Engineer: The target is a winged helix family transcriptional regulator from Chloroflexota, and the binder is a nanobody. Each chain is numbered sequentially from its first residue.
Target sequence: MPAGDLLIDVDAHRVEVRGPSSLPSQTVHLTPTEFGLLQALAEHRGHALTRLEMIEQGLGYSYEGIERTVDSHIRNLRRKLAEAGASADLIETVFGVGYRLAEGGDS
Starting binder, our first parent sequence: QVQLVESGGGLVQAGDSLRLSCAASGRTFGILRMGWFRQAPGKERERVASIGLLNGLTDYADSVKGRFTISRDNAKRTLYLQMNTLKPEDTAVYYCAARRTPDDTYWGQGTQVTVSS

In silico complex, binder last:
Amino acid sequence: MPAGDLLIDVDAHRVEVRGPSSLPSQTVHLTPTEFGLLQALAEHRGHALTRLEMIEQGLGYSYEGIERTVDSHIRNLRRKLAEAGASADLIETVFGVGYRLAEGGDS
Amino acid sequence: QVQLVESGGGLVQAGDSLRLSCAASGRTFGILRMGWFRQAPGKERERVASIGLLNGLTDYADSVKGRFTISRDNAKRTLYLQMNTLKPEDTAVYYCAARRTPDDTYWGQGTQVTVSS
């Protein structure tokens, strides 16, 4: 698993970013909303999701009407992942569509 | 690979309860969603319930809402379906499913649930 990629440990309800070479992975402390958005993006890794799709699949259908706040949560998620060593491009903006969790270095 | 083994099925009477279990083993890291599906003879397989393993969001088919509860014990890597107030129309083979990525959906072999009137 390449450095900077996500390690998602659902059993421990924990997300980590893999460190370089043999260095330890870094834990990322996410809010429930950030976990929810990551659920949606990771479940469809490599595919762009609209903001509405991310709300429906990550946060719940009753969360509509706050699509704009998705951008703020993604900004915070990106910042936390980058602070833990993730690539700045791990979560991509797909203009005209929404967001995508990029394929890591696992190909 | 991921192996899913269902258990807890059987023959019961209408109004009874059953709890299905699905034990996950093998390479289970990164499983993000699990769920239960069912297929009655001559019918298409239908979603019964699912749960997102990071966000805890559950969803249910209308036909089981209020009667069935999906849950997961992360420490045991086991998915449950609590089925209360069973009806003859709940008779089906119940399948556990798990999804890691768009290309990785794993299915169990199924467990029979038969509800007599």
Every structure and outcome here is computed, not measured, so experiments could show different binding effects. Step 1 makes two swaps, R33→N and L54→E. Is any binding penalty predicted?

Analyst: In the parent sequence, binder R33 in CDR1 packs against target E43 and forms a salt bridge with it. L54 in CDR2 sits among target I8, V10, F35, L38 and Q39, and its backbone hydrogen-bonds to H13 and Q39. The prediction is yes, a large penalty, and the parent stays. The model no longer settles on a binding pose. Probably the pair costs too much at once: N33 has no charge to offer E43, and E54 puts a charge among mostly greasy residues. The two effects can't be separated here.

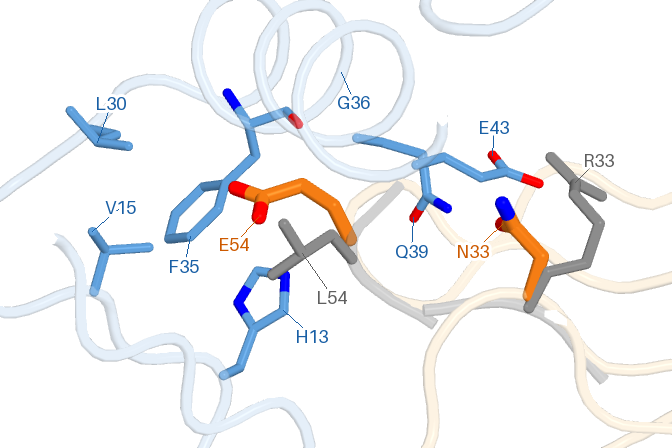
Binder swaps R33→N and L54→E laid onto the earlier pose, near target F35, Q39 and E43; old side chains are gray, new ones orange and target residues blue. Here and below, any dashes link polar atoms that lie close in one sampled model; only those that persist from model to model count as bonds in the text.

Engineer: Step 2 pairs R33→Q with G52→F. How is this variant predicted to fare against the parent sequence?

Analyst: R33 has the same salt bridge to target E43, while G52 in CDR2 makes only slight contact with target Q39. The variant is predicted to fare far worse, so the parent is unchanged. No dependable pose remains. Q33 is polar but uncharged, so it can't replace the salt bridge, and F52 adds a large ring where there was no side chain. Either could be responsible.

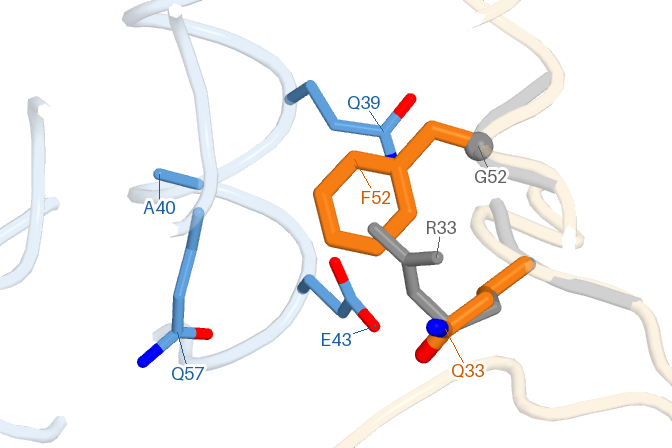
Binder swaps R33→Q and G52→F laid onto the earlier pose, near target Q39, E43 and Q57.

Engineer: Step 3 takes N55→Y and P102→Y together. Would it be predicted to bind better or worse than the parent sequence?

Analyst: N55 in CDR2 is busy: its backbone hydrogen-bonds to target Q39, and its side chain packs there and hydrogen-bonds to the backbone of target Q57 and G58. P102 in CDR3 packs on target H44 and H47. The prediction is much worse than the parent, which is kept. The modelled complex loses its defined pose. A likely factor is that tyrosine lacks asparagine's compact amide, though the P102 swap may contribute.

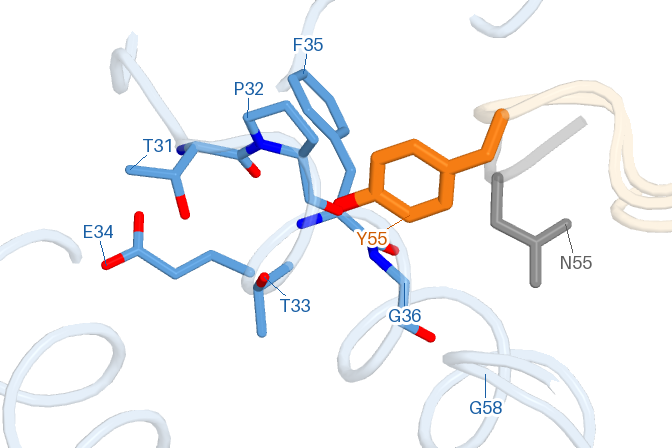
Binder swap N55→Y laid onto the earlier pose, near target F35, G36 and G58.

Engineer: Step 4 is L32→F with G52→A. Is it predicted to reduce affinity for the target?

Analyst: L32 in CDR1 packs on target I8, A42 and E43, with a backbone hydrogen bond to Q39. G52 again only grazes Q39. Yes, a large reduction is predicted, and the parent stays. Neither new residue has a contact we can trust. Phenylalanine may be too big for the space leucine fills, but alanine at 52 also adds bulk, so the cause is open.

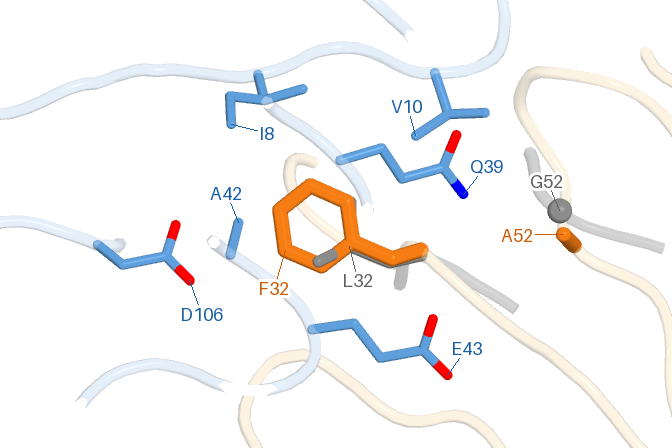
Binder swaps L32→F and G52→A, near target I8, Q39, A42 and E43.

Engineer: Step 5 tries L32→V and L57→M. Does this variant show enhanced predicted affinity over the parent sequence?

Analyst: L32 has the contacts just described, and L57 in CDR2 packs on target G58 and L59. No, predicted affinity is strongly diminished, and the parent holds. Again the pose is lost. Valine is smaller than leucine and may underfill the site by I8 and A42. Methionine is still greasy and of similar size, so the old contacts don't show why it would hurt, or whether it does.

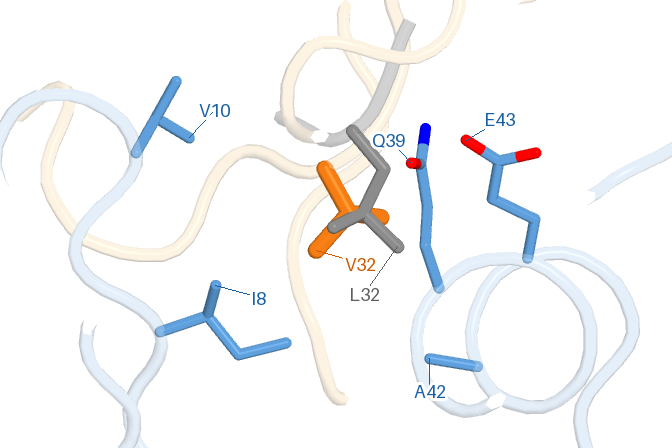
Binder swap L32→V, near target I8, Q39, A42 and E43.

Engineer: Step 6 changes I31→Y and R99→N. Any binding penalty predicted from that pair?

Analyst: Both old residues sit at the margin. I31 in CDR1 lightly touches target V10, and R99 in CDR3 lightly touches target E43 and H44. Yes, a severe penalty is predicted, and the parent remains. The model finds no reliable pose. Such slight contacts don't explain so large a loss. Removing a positive charge near E43 is one possible reason, but the tyrosine came with it.

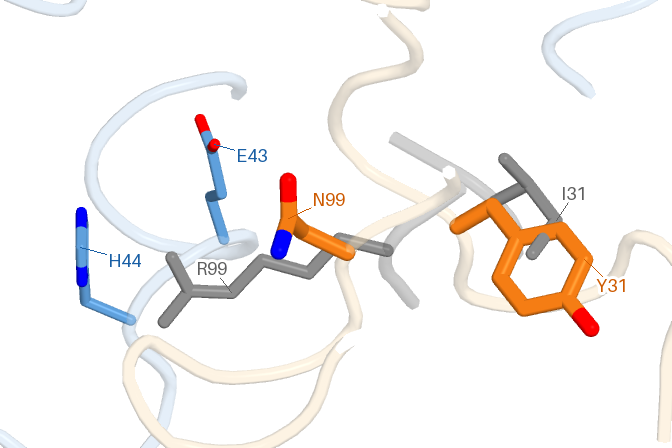
Binder swaps I31→Y and R99→N laid onto the earlier pose, near target E43 and H44.

Engineer: Step 7 is L53→I plus L57→V. How is it predicted to fare against the parent sequence?

Analyst: L53 in CDR2 packs on target V10, and its backbone hydrogen-bonds to Q39. L57 packs on G58 and L59. The variant is predicted to fare far worse, so neither swap is kept. The binding pose falls apart in the model. Both replacements are still greasy, so the contacts don't account for the result. Valine's smaller size at 57 might matter, but that is unproven.

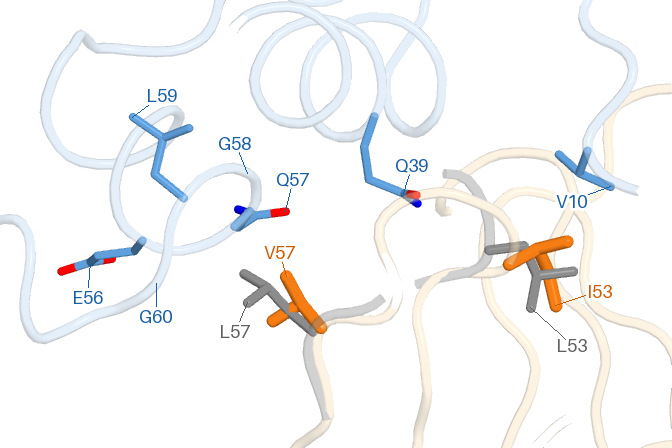
Binder swaps L53→I and L57→V laid onto the earlier pose, near target V10, Q39, G58 and L59.

Engineer: Step 8 pairs F29→I with L32→I. Better or worse predicted binding than the parent sequence?

Analyst: F29 in CDR1 has no steady target contact. L32 packs on I8, A42 and E43, with its backbone bonded to Q39. The prediction is better, so both swaps carry forward into a new parent sequence. I29 now packs on target D9, and I32 keeps every contact L32 had. L54 loses its backbone hydrogen bond to H13. Isoleucine matches leucine in size, which may be why position 32 tolerates it; the gain itself belongs to the pair.

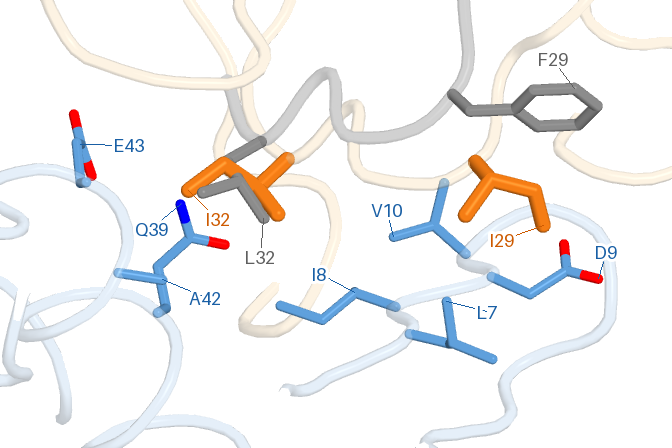
Binder swaps F29→I and L32→I, near target I8, D9, A42 and E43.

Engineer: On that new parent, step 9 makes R33→E and L57→N. Is this predicted to reduce affinity?

Analyst: R33 still pairs with target E43, and L57 now packs on L59 alone. Yes, a large drop is predicted, and the parent stays. No believable pose comes out. E33 would set a negative charge against the negative E43, a likely source of repulsion. N57 also swaps a greasy side chain for a polar one beside L59, so the blame may be shared.

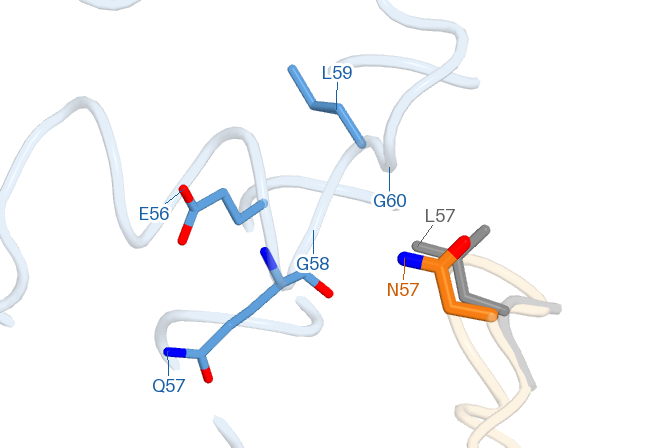
Binder swap L57→N laid onto the earlier pose, near target Q57, G58 and L59.

Engineer: Step 10 is a single swap, R99→L. Does it show enhanced predicted affinity over the parent sequence?

Analyst: R99 makes only light contact with target E43. No, predicted affinity is greatly diminished, and R99 stays. The pose is lost, this time with no second swap to share the blame. Like the asparagine tried earlier, leucine carries no positive charge, and that may matter near E43. Still, the slight contact doesn't fully explain a loss this large.

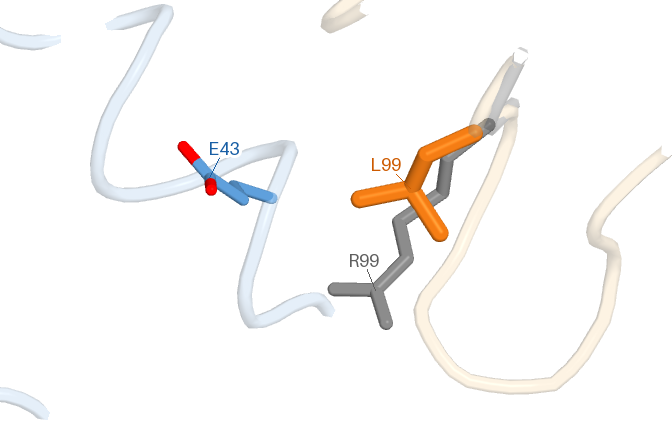
Binder swap R99→L laid onto the earlier pose, near target E43.

Engineer: Step 11 combines G30→N and P102→Q. Any predicted binding penalty?

Analyst: G30 in CDR1 shares a backbone-to-backbone hydrogen bond with target I8. P102 now only brushes E43. None; a bonus is predicted, and both swaps join the parent sequence. N30 keeps the backbone bond, and its side chain adds a hydrogen bond to the backbone of I8. Q102 gains a backbone-to-backbone hydrogen bond with E43. The added hydrogen bonds plausibly help, but nothing shows which swap matters more.

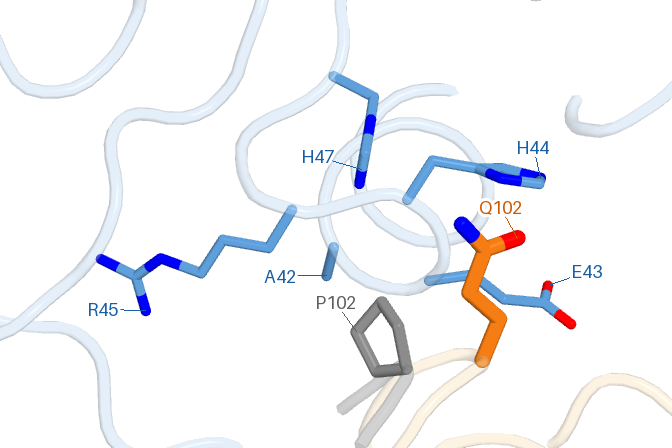
Binder swap P102→Q, near target A42, E43, H44 and H47.

Engineer: Step 12 makes N30→Y and N55→D. How is the variant predicted to fare against the parent sequence?

Analyst: N30 has the two hydrogen bonds to I8 just described. N55 still bonds to Q39 through its backbone and to the backbone of Q57 and G58 through its side chain. It is predicted to fare far worse, and the parent is unchanged. The model can't place the binder with confidence. Both swaps give up an asparagine amide that was hydrogen-bonding, a reasonable explanation that doesn't say which loss counts more.

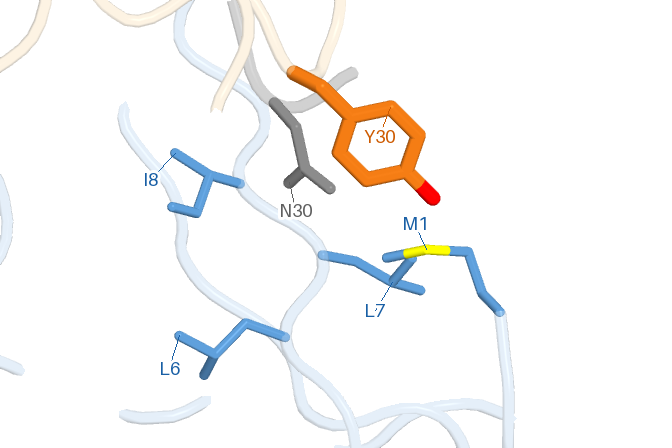
Binder swap N30→Y laid onto the earlier pose, near target L6, L7 and I8.

Engineer: Step 13 is N55→E with T101→V. Would it be predicted to bind better or worse?

Analyst: N55 has the same contacts as before, and T101 in CDR3 lightly touches target A42, E43 and R45. Much worse than the parent is the prediction, so neither swap is adopted. No firm pose survives. Glutamate is longer than asparagine and negatively charged, so it may be a poor stand-in for the amide facing Q57 and G58. On this evidence alone, T101→V can't be cleared.

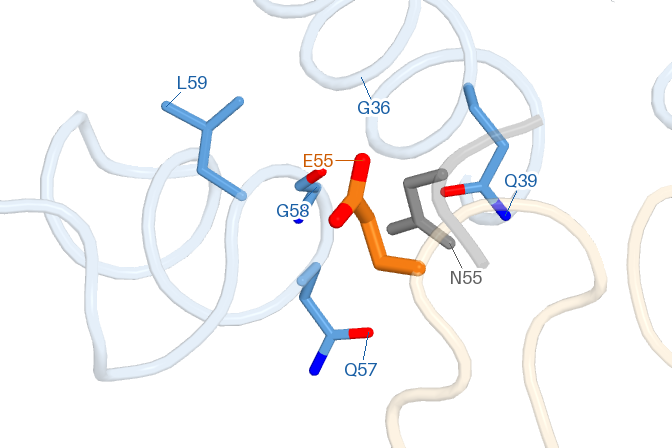
Binder swap N55→E, near target Q39, Q57, G58 and L59.

Engineer: Step 14 is G52→S alone. Is it predicted to reduce affinity for the target?

Analyst: G52 barely meets target Q39. Yes, a large reduction is predicted, and the glycine stays. The pose disappears although serine is small and polar. The contacts give little explanation. Perhaps this spot has no room for any side chain, which would also fit the failures that included phenylalanine and alanine here.

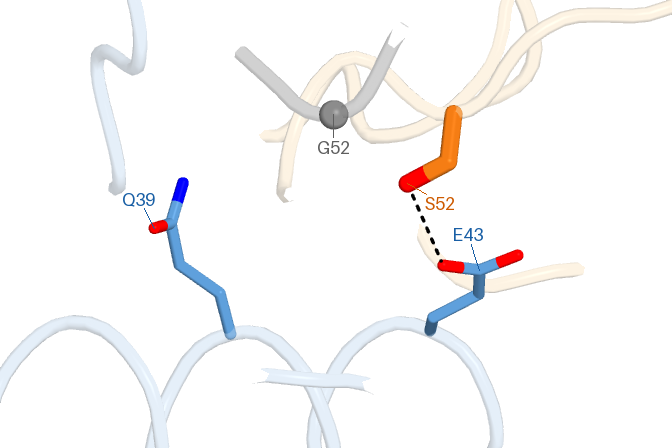
Binder swap G52→S, near target Q39 and E43.

Engineer: Step 15 is L53→T alone. Does it show enhanced predicted affinity over the parent sequence?

Analyst: L53 packs on target V10, with a backbone hydrogen bond to Q39. Yes, enhanced affinity is predicted, and T53 enters the parent sequence. T53 keeps both contacts. Nearby, R27 gains a salt bridge with target D9, and T28 packs on V10 and forms a backbone-to-backbone hydrogen bond with it; I32 no longer packs on I8. The gain probably comes through those neighbors, since T53 itself adds no new contact.

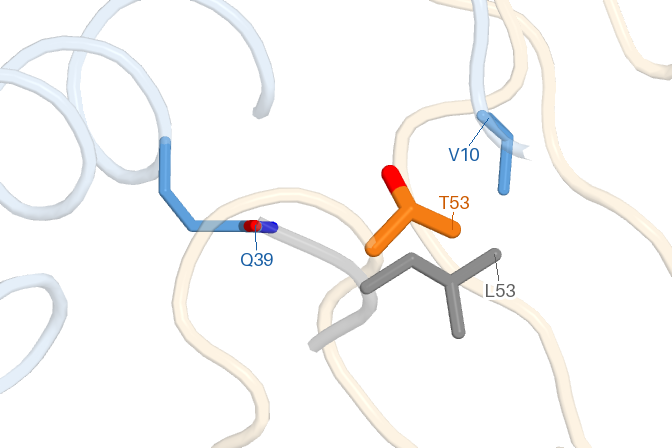
Binder swap L53→T, near target V10 and Q39.

Engineer: Step 16 tests T101→V by itself. Any predicted binding penalty?

Analyst: T101 lightly touches target I8, A42 and R45. None, and no bonus either: the prediction is about equal, so the parent keeps T101. V101 packs on R45. The two side chains are similar in size, which may be why little changes. This also makes N55→E the likelier culprit in step 13, though the parent sequence has changed since then.

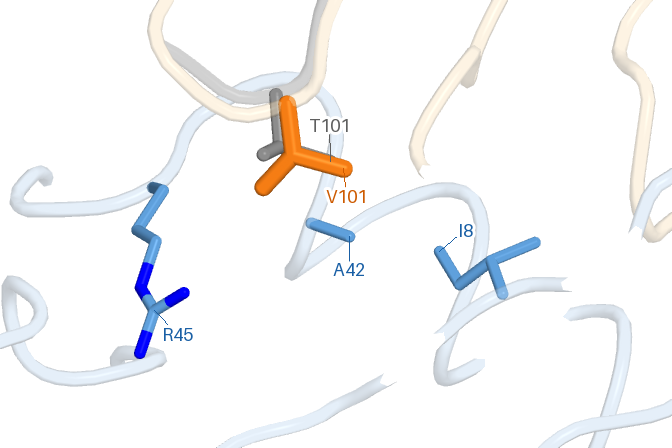
Binder swap T101→V, near target I8, A42 and R45.

Engineer: Step 17 joins G52→S and N55→F. How is it predicted to fare against the parent sequence?

Analyst: G52 still only grazes Q39, and N55 keeps its bonds to Q39, Q57 and G58. The variant is predicted to fare far worse, and the parent stands. No trustworthy pose is left. G52→S was already damaging alone, so it may be enough to explain this. Phenylalanine also has no polar group to replace the amide, but its own share is hidden.

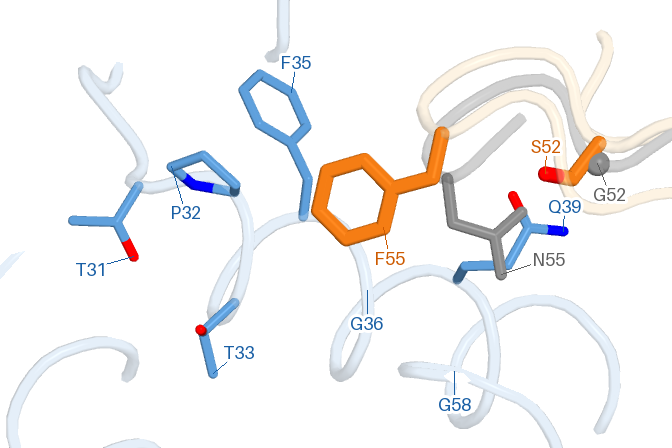
Binder swaps G52→S and N55→F laid onto the earlier pose, near target F35, Q39 and G58.

Engineer: Which sequence is the overall best?

Analyst: The parent from step 15, with F29→I, G30→N, L32→I, L53→T and P102→Q. It is predicted to bind far better than the starting design.
Final binder: QVQLVESGGGLVQAGDSLRLSCAASGRTINIIRMGWFRQAPGKERERVASIGTLNGLTDYADSVKGRFTISRDNAKRTLYLQMNTLKPEDTAVYYCAARRTQDDTYWGQGTQVTVSS

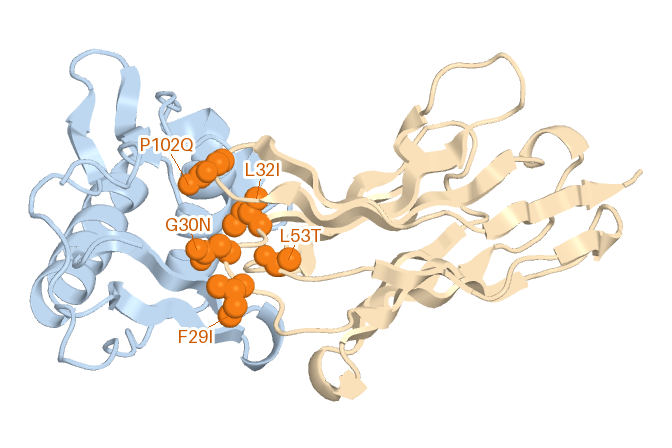
The whole final complex, with the target pale blue, the binder pale orange and the side chains that differ from the start shown as orange spheres.

Engineer: So what does this target want from a binder?

Analyst: The predictions favor a CDR1 and CDR2 surface that mixes greasy contacts, hydrogen bonds and well-placed positive charge. At 32, they favor isoleucine, beside Q39, A42 and E43; the variants with phenylalanine or valine failed, though each had a partner swap. L54 fills the greasy site around I8, F35 and L38, and a charge there looks risky. L57 packs on L59, and all three variants that changed it failed, always in company.

Positive charge suits the acidic spots: R33 at E43, R27 at D9, and framework R72 and R77 at D11. Every variant that replaced R33 failed, again always with a partner. R99 is worth keeping too, since losing it alone was damaging.

For hydrogen bonds, N55 reaches the backbone of Q57 and G58, and no variant with tyrosine, aspartate, glutamate or phenylalanine there held up. N30 does a similar job at I8. T53 is the clearest single gain, while position 101 accepts threonine or valine about equally.

Above all, the predictions favor leaving G52 bare: even serine alone was costly. Avoid bulk there, negative charge facing E43, and trading away the N55 amide.